At the heart of this site sat a phenylalanine, an aromatic ring exposed on a helix of the target, a TPM domain-containing protein from Bdellovibrionota. Our binder was a 115-residue nanobody. Nothing here was measured: the structures were computed, and every statement about binding is a prediction.

The target sequence: MRSPKVEGASEEHEPTPILRALRFVAKKSTGEVRVHVSRDRFEKDPMGTALRLFEEFGMTRTTDRNAVLVYLNRATRRFAVIADEGVHRAVGQKYWDGLAANFSEDLRGTHFENAIALLVFSVGTTLAKKFPRD

The starting nanobody: QVQLVESGGALVQPGGSLRLSCAASGFTISDYTSRWYRQAPGKEREWVAGMSPVGDFPSYEDSVKGRFTISRDDARNTVYLQMNSLKPEDTAVYYCNVWDEDSYWGQGTQVTVSS

Predicted complex (target, then binder):
């Protein structure tokens, strides 16, 4: 099974927190999680950018429509999460609000990279329950 | 039924140590990010520490770094918070938390640091 990738990530000698979180998802779920990092300081619409990338990456091609893109812009410190239809049917809007709230809390007590990794772990826990890998 | 039960809170002198436990039942604790929070009287609940499902890069709020350690015993389905070099400002009710669509909290355990 192909593991999700951290696009835009720098070369690593040891797995980064984000890469470890992505491996956790791949091990436990058929859902695909991808993290895309941008440094575009002039970007004003992280949600629109994330939607465009989701389509460009072909992320609607999973069998259960269960892919998730985590988009983050380090220059603006903004992020967006795009989930395919299968995930939206499995969770409600309060899920996405709770995910964002947890990220904001984590960010107060750890580095941005760790907070993103914890967000990916949280998505992975949900995907493992809704779309478990055999 | 998901349940978290904290224990280990006590009255301790400044500089002392305590270990808090958070026993989970109804689910496997290592499937979740575990978090410790605390709430002092009249203040908002604040995040203290977190541990990923894989347990290999715990994180801490700045004021507790180097003094507090989060750990987990998967066989006992229990998360711990080892608190060393305790200060009066650590006085609070301590809660453990997991989140999966909803937040699940324990009842809290009181830690009081006073001479």
């Amino acid at each position: 099974m192909r593991s999700p990738k951290v696009e835009g990530a720098s070369e690593e000698h040891e797995p980064t927190p984000i890469l470890r979180a992505l491996r956790f998802v791949a091990k436990k779920s058929t859902g695909e999680v991808r993290v895309h990092v941008s440094r575009d300081r002039f970007e004003k619409d992280p949600m629109g950018t994330a939607l465009r990338l989701f389509e460009e990456f072909g992320m609607t091609r999973t069998t259960d429509r269960n892919a998730v893109l985590v988009y983050l812009n380090r220059a603006t410190r903004r992020f967006a999460v795009i989930a395919d239809e299968g995930v939206h049917r499995a969770v409600g809007q309060k899920y996405w609000d709770g995910l964002a709230a947890n990220f904001s809390e984590d960010l107060r007590g750890t580095h941005f990279e760790n907070a993103i990794a914890l967000l990916v772990f949280s998505v992975g826990t949900t995907l493992a329950k809704k779309f478990p890998r055999d | 039924q998901v349940q978290l039960v904290e224990s280990g809170g006590a009255l301790v002198q400044p500089g002392g140590s305590l270990r808090l436990s958070c026993a989970a039942s109804g689910f496997t604790i290592s499937d979740y990010t575990s978090r410790w929070y605390r709430q002092a009287p009249g203040k908002e609940r604040e995040w203290v520490a977190g541990m990923s499902p894989v347990g290999d890069f715990p994180s801490y709020e700045d004021s507790v770094k180097g003094r507090f350690t989060i750990s987990r015993d998967d066989a006992r389905n229990t998360v711990y918070l080892q608190m060393n070099s305790l200060k009066p400002e650590d006085t609070a009710v301590y809660y453990c938390n997991v989140w999966d669509e909803d937040s699940y909290w324990g009842q809290g355990t009181q830690v009081t640091v006073s001479s």

Numbering runs sequentially along each chain, with no antibody scheme. That phenylalanine was the target's F121, and the nanobody's CDR2 loop gathered around it. CDR1 reached the target's D106 and T125, while CDR3 lay across its Y95, G98 and L99. Each design was built on the current lead, the best so far.

## S52N in CDR2

Prediction placed S52N above the current lead, our starting nanobody. Serine and asparagine both rested against the target's F121, so the local contacts offered little explanation. Farther away, the binder's R45 gained a salt bridge to target E105 and its W47 a hydrogen bond to target D106, while its Y37 lost a hydrogen bond to E105. A subtle reseating may have helped, and S52N was carried forward.

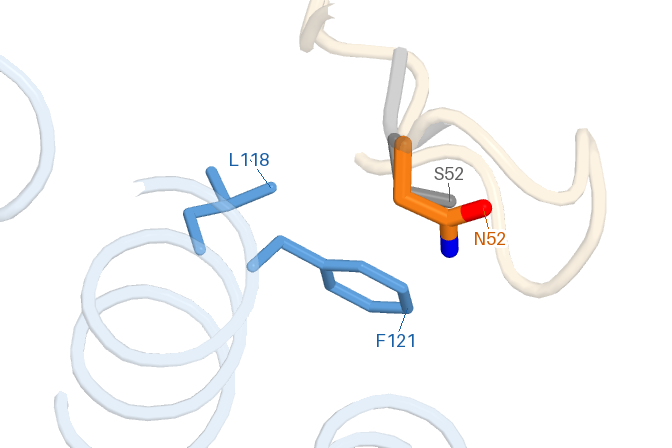
S52N beside target L118 and F121, with the old side chain in gray, the new one in orange and target residues in blue. Only one of the repeated predictions is pictured each time, with dashes for its possible hydrogen bonds; a bond that most other predictions lack is treated as absent in the text.

## W99F in CDR3

W99F brought a predicted loss in binding. The tryptophan had covered the target's Y95, G98, L99, N102 and S122, and the smaller phenylalanine kept the first three. In this setting the shorter reach probably cost more than new contacts from binder T33 and R35 repaid, and the lead stood.

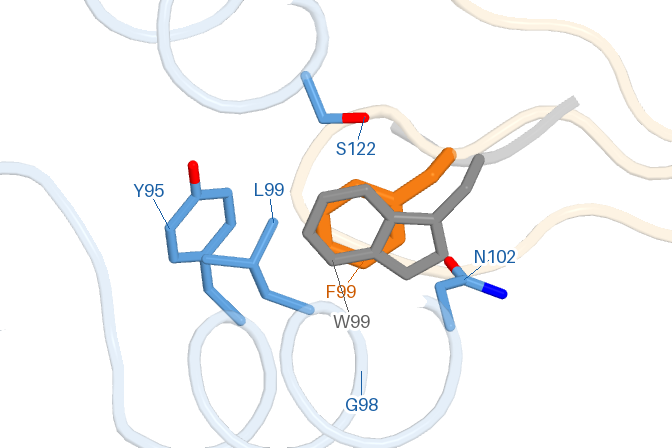
W99F with target Y95, G98, L99, N102 and S122.

## G55E in CDR2

G55E sharply weakened predicted affinity and was dropped. The glycine had made no steady contact with the target, yet with glutamate the nanobody could not be placed reliably. Glycine allows backbone angles that other residues resist, so the loop may have needed it to turn.

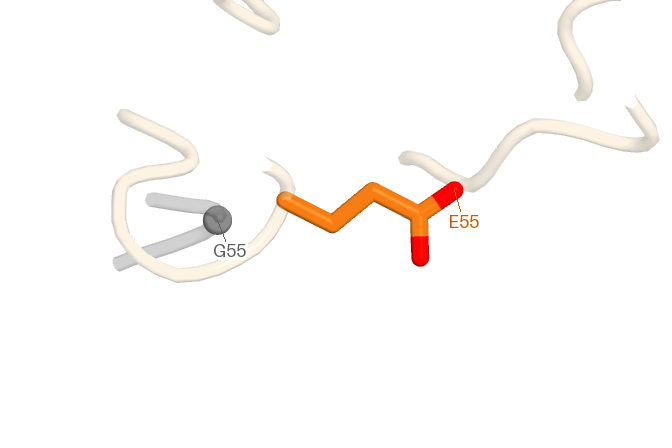
G55E, with no target residue close enough to be drawn.

## E101L in CDR3

For E101L, we expected weaker binding than the current lead's. The glutamate had leaned on the target's Y95 and formed a salt bridge with its K130. Leucine kept Y95 and added V91, but could not pair with a lysine. That trade appeared unfavorable on this background, and the lead was unchanged.

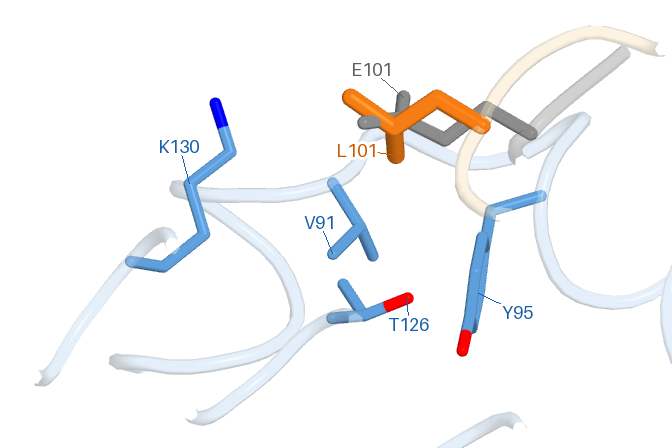
E101L with target V91, Y95, T126 and K130.

## R35K+D56Y+S59K+S103R across the loops

In the model, R35K+D56Y+S59K+S103R seemed to bind far less strongly than the current lead, and it was set aside. No dependable pose emerged. Two salt bridges had been at stake, binder R35 to target D106 and binder D56 to target R20, whereas both serines had only grazed the target. With four changes together, we could not single one out.

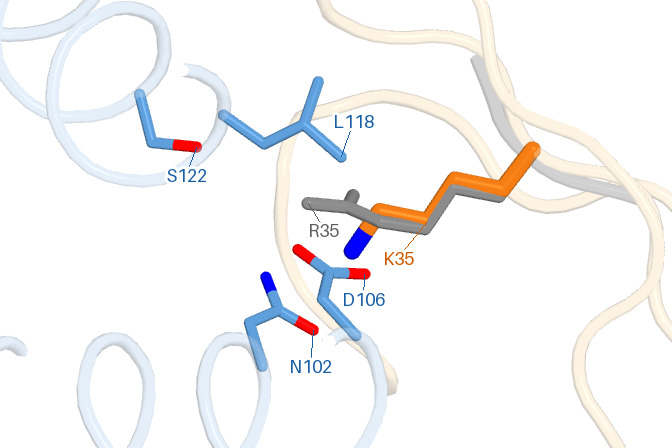
R35K, with the variant laid onto the earlier design's pose, near target N102, D106, L118 and S122.

## D56W in CDR2

D56W fell far below the current lead in the predictions and was discarded. The aspartate had lain against the target's R20 and paired with its charge. Tryptophan found no lasting contact, the pose shifted, and the binder's W47 came away from target D106. A bulky ring was probably a poor fit for this polar spot.

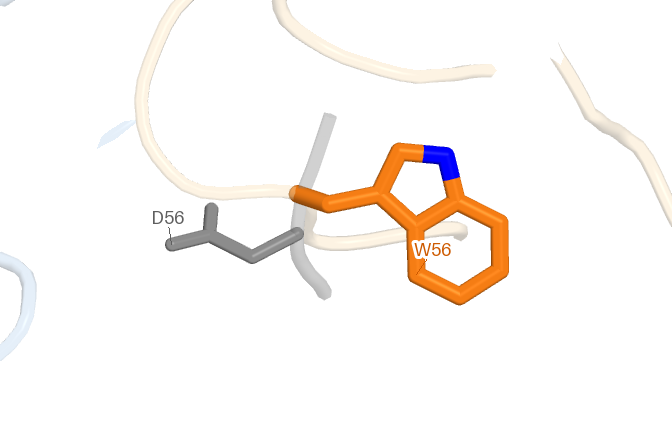
D56W, with the old binder laid onto the new pose and no target residue close enough to be drawn.

## R35H in CDR1

The computed consequence of R35H was a large loss, so arginine stayed. It had formed a salt bridge with the target's D106, whereas histidine only brushed N102, D106 and L118. Being shorter and mostly uncharged, histidine presumably could not do that job, even though the binder's Y37 picked up a hydrogen bond to D106.

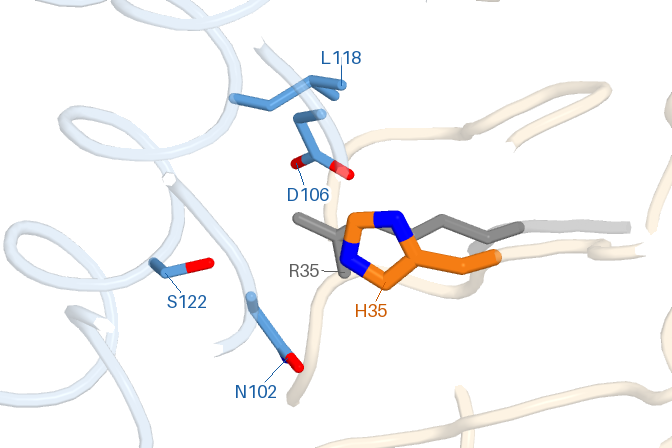
R35H with target N102, D106, L118 and S122.

## R35N in CDR1

R35N greatly reduced predicted affinity and was not kept. In place of the arginine's bridge to target D106, we were left without a credible pose. Asparagine can donate hydrogen bonds, but polarity without length or charge was apparently insufficient.

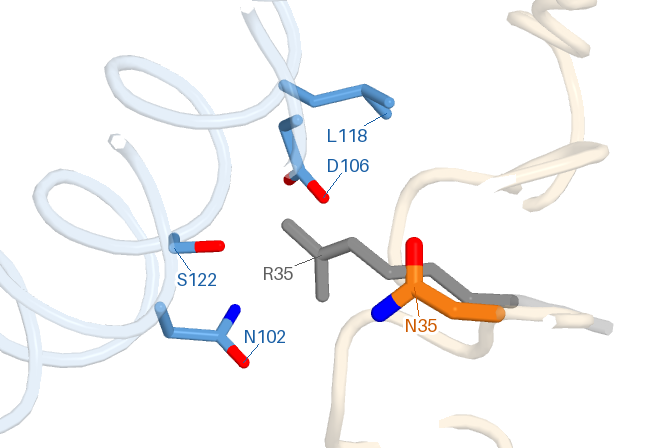
R35N with target N102, D106, L118 and S122.

## R35F in CDR1

We expected R35F to bind much more weakly than the current lead, which again stood. The ring settled against the target's L118, but the salt bridge to its D106 was gone. Every replacement so far, including lysine in the combined design, was consistent with a need for arginine's long reach and broad charged tip.

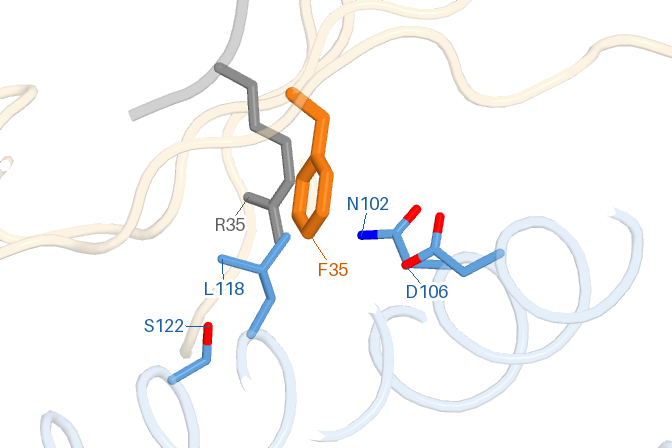
R35F with target N102, D106, L118 and S122.

## P53I in CDR2

By prediction, P53I bound far less strongly than the current lead, and we kept proline. It had nestled against the target's F24 and F121, while isoleucine touched only T125. The pose moved, and the binder's D31 and Y32 lost their hold on T125. Both side chains are hydrophobic, so proline's compact shape and rigid backbone were probably what mattered.

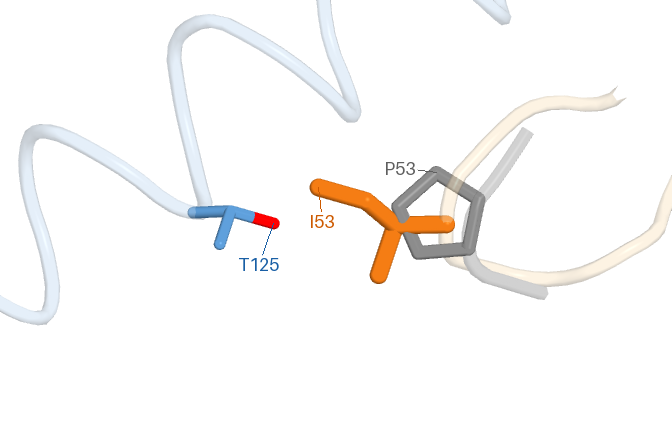
P53I near target T125, with the old binder laid onto the new pose.

## D56N in CDR2

Computation put D56N ahead of the current lead. The salt bridge and packing against the target's R20 gave way to a backbone hydrogen bond with that same residue. Elsewhere, binder D31 gained a salt bridge to target K129, while D31 and Y32 let go of target T125. Taken with the tryptophan result, this suggested that a small polar side chain mattered more here than charge. D56N joined S52N in the lead.

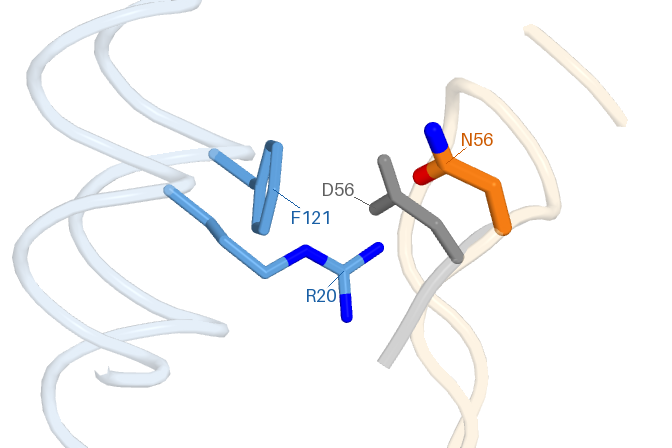
D56N near target R20 and F121, with the old binder laid onto the new pose.

## F57I in CDR2

F57I meant a large predicted loss and was left behind. The phenylalanine had spread across the target's P17, N114, A117, L118 and F121, of which isoleucine retained only N114 and L118. The binder's W47 also lost its grip on target D106. This broad patch seemed to call for a flat ring that a branched side chain could not imitate.

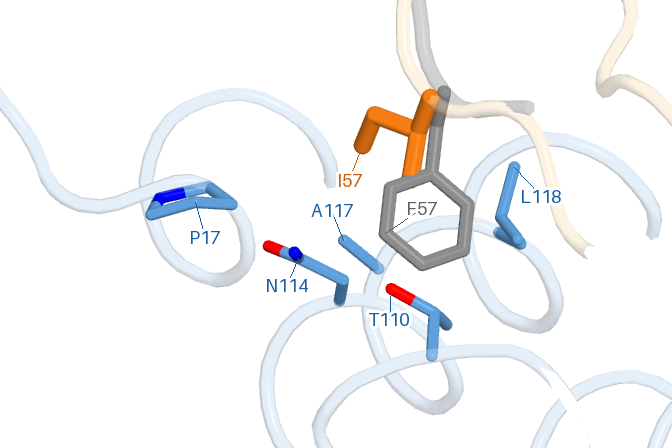
F57I near target P17, T110, N114, A117 and L118, with the old binder laid onto the new pose.

## V54P in CDR2

V54P left predicted affinity about where it was. Valine had touched the target's F24, and proline touched both F24 and F121. Either small nonpolar residue appeared to suit these rings, and with no clear gain the lead kept valine.

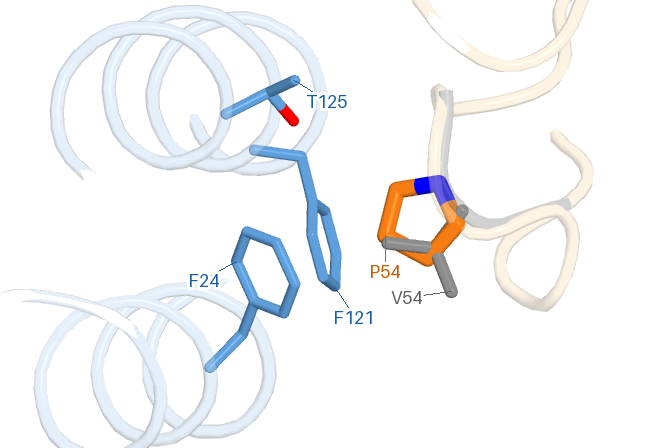
V54P with target F24, F121 and T125.

## M51V+F57L+W99G+D102E in CDR2 and CDR3

For M51V+F57L+W99G+D102E, expected binding was far weaker than the current lead's, and none of it was kept. The model found no convincing arrangement of the complex. The binder's M51 had only skimmed target L118, and its D102 had formed a salt bridge with target K94. Removing the well-packed rings of F57 and W99 together was a plausible cause, but the design did not isolate it.

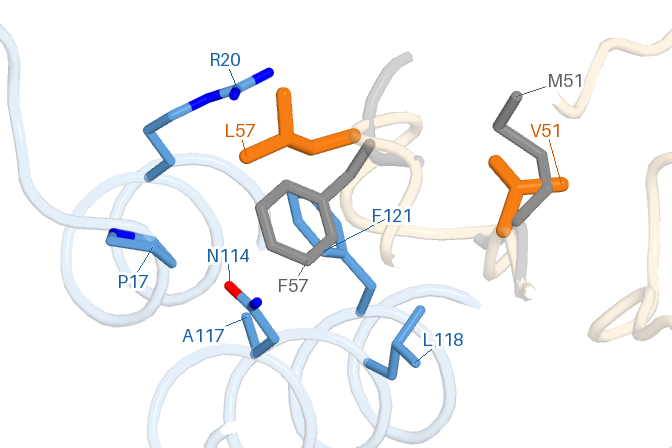
F57L and M51V, with the variant laid onto the earlier design's pose, near target P17, R20, N114, A117, L118 and F121.

## S103D in CDR3

S103D appeared in the model to bind about as strongly as the current lead, so serine remained. It had no persistent contact with the target, and aspartate only just reached the target's N102. At this fringe of the interface, the added charge seemed to have little to act on.

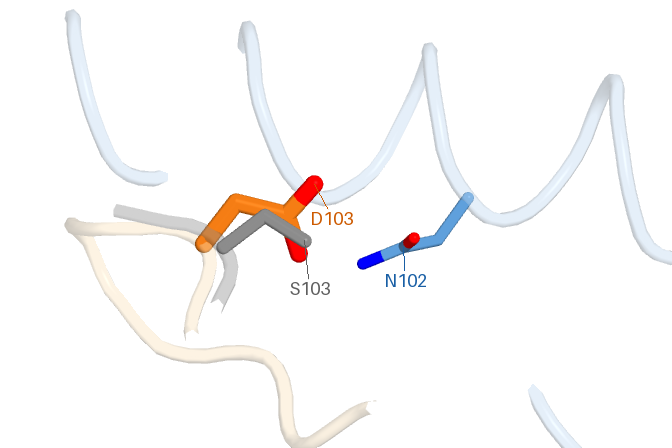
S103D beside target N102.

## Y32G+V54P+W99F+E101L across the loops

Prediction ranked Y32G+V54P+W99F+E101L above the current lead, and all four changes were adopted. Neither tyrosine nor glycine at binder position 32 held a steady contact. Proline at 54 added the target's F121 to F24, phenylalanine at 99 kept its Y95, G98 and L99 but released N102, and leucine at 101 lay on target Y95, where the glutamate had by then been resting on K94.

Singly, V54P had been neutral in the predictions, while W99F and E101L had been losses on an earlier lead. Y32G was never tried alone. The changes may have cooperated, or the D56N background may have altered their effects, but the contacts did not settle it and no one change could take the credit.

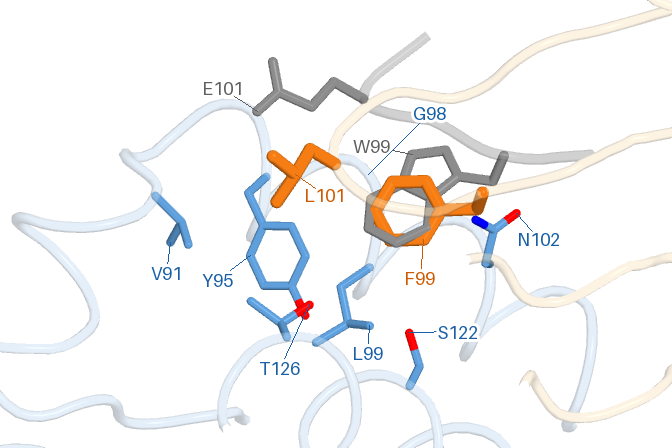
W99F and E101L with target V91, Y95, G98, L99, N102, S122 and T126.

## What this target wanted

The best design overall was Y32G+S52N+V54P+D56N+W99F+E101L. It was predicted to bind far better than the starting nanobody, with a confidently modelled interface.

Its sequence: QVQLVESGGALVQPGGSLRLSCAASGFTISDGTSRWYRQAPGKEREWVAGMNPPGNFPSYEDSVKGRFTISRDDARNTVYLQMNSLKPEDTAVYYCNVFDLDSYWGQGTQVTVSS

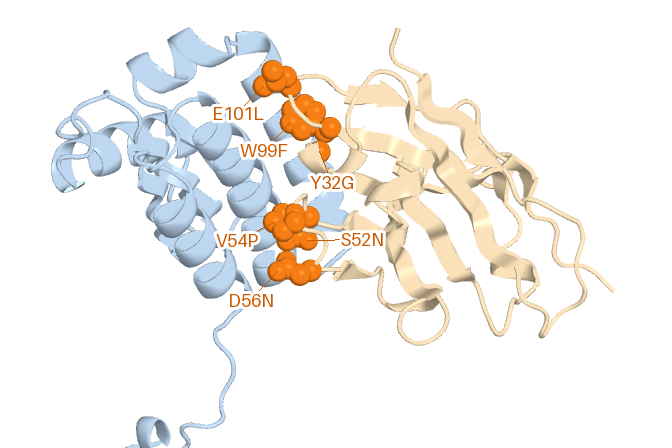
The whole final complex, with the target in pale blue, the binder in pale orange and the side chains that differ from the start as orange spheres.

The predictions favored a close-fitting CDR2 around the target's F121: asparagine at 52, proline at 53, proline or valine at 54, and glycine at 55. They preferred a small neutral amide at binder position 56, beside target R20, and an aromatic ring at 57, spanning target P17, A117, L118 and F121.

They also favored arginine at binder position 35, paired with target D106. In the best model, the framework's W47 engaged that same aspartate and binder D31 paired with target K129, though neither binder position was varied. CDR3 kept an aromatic residue at 99 over the target's Y95, G98 and L99, with F99 and L101 favored only within the final combination.

The changes the predictions warned against were replacing the binder's R35, trading its P53 or F57 for isoleucine, putting glutamate at 55, and placing a bulky ring at 56.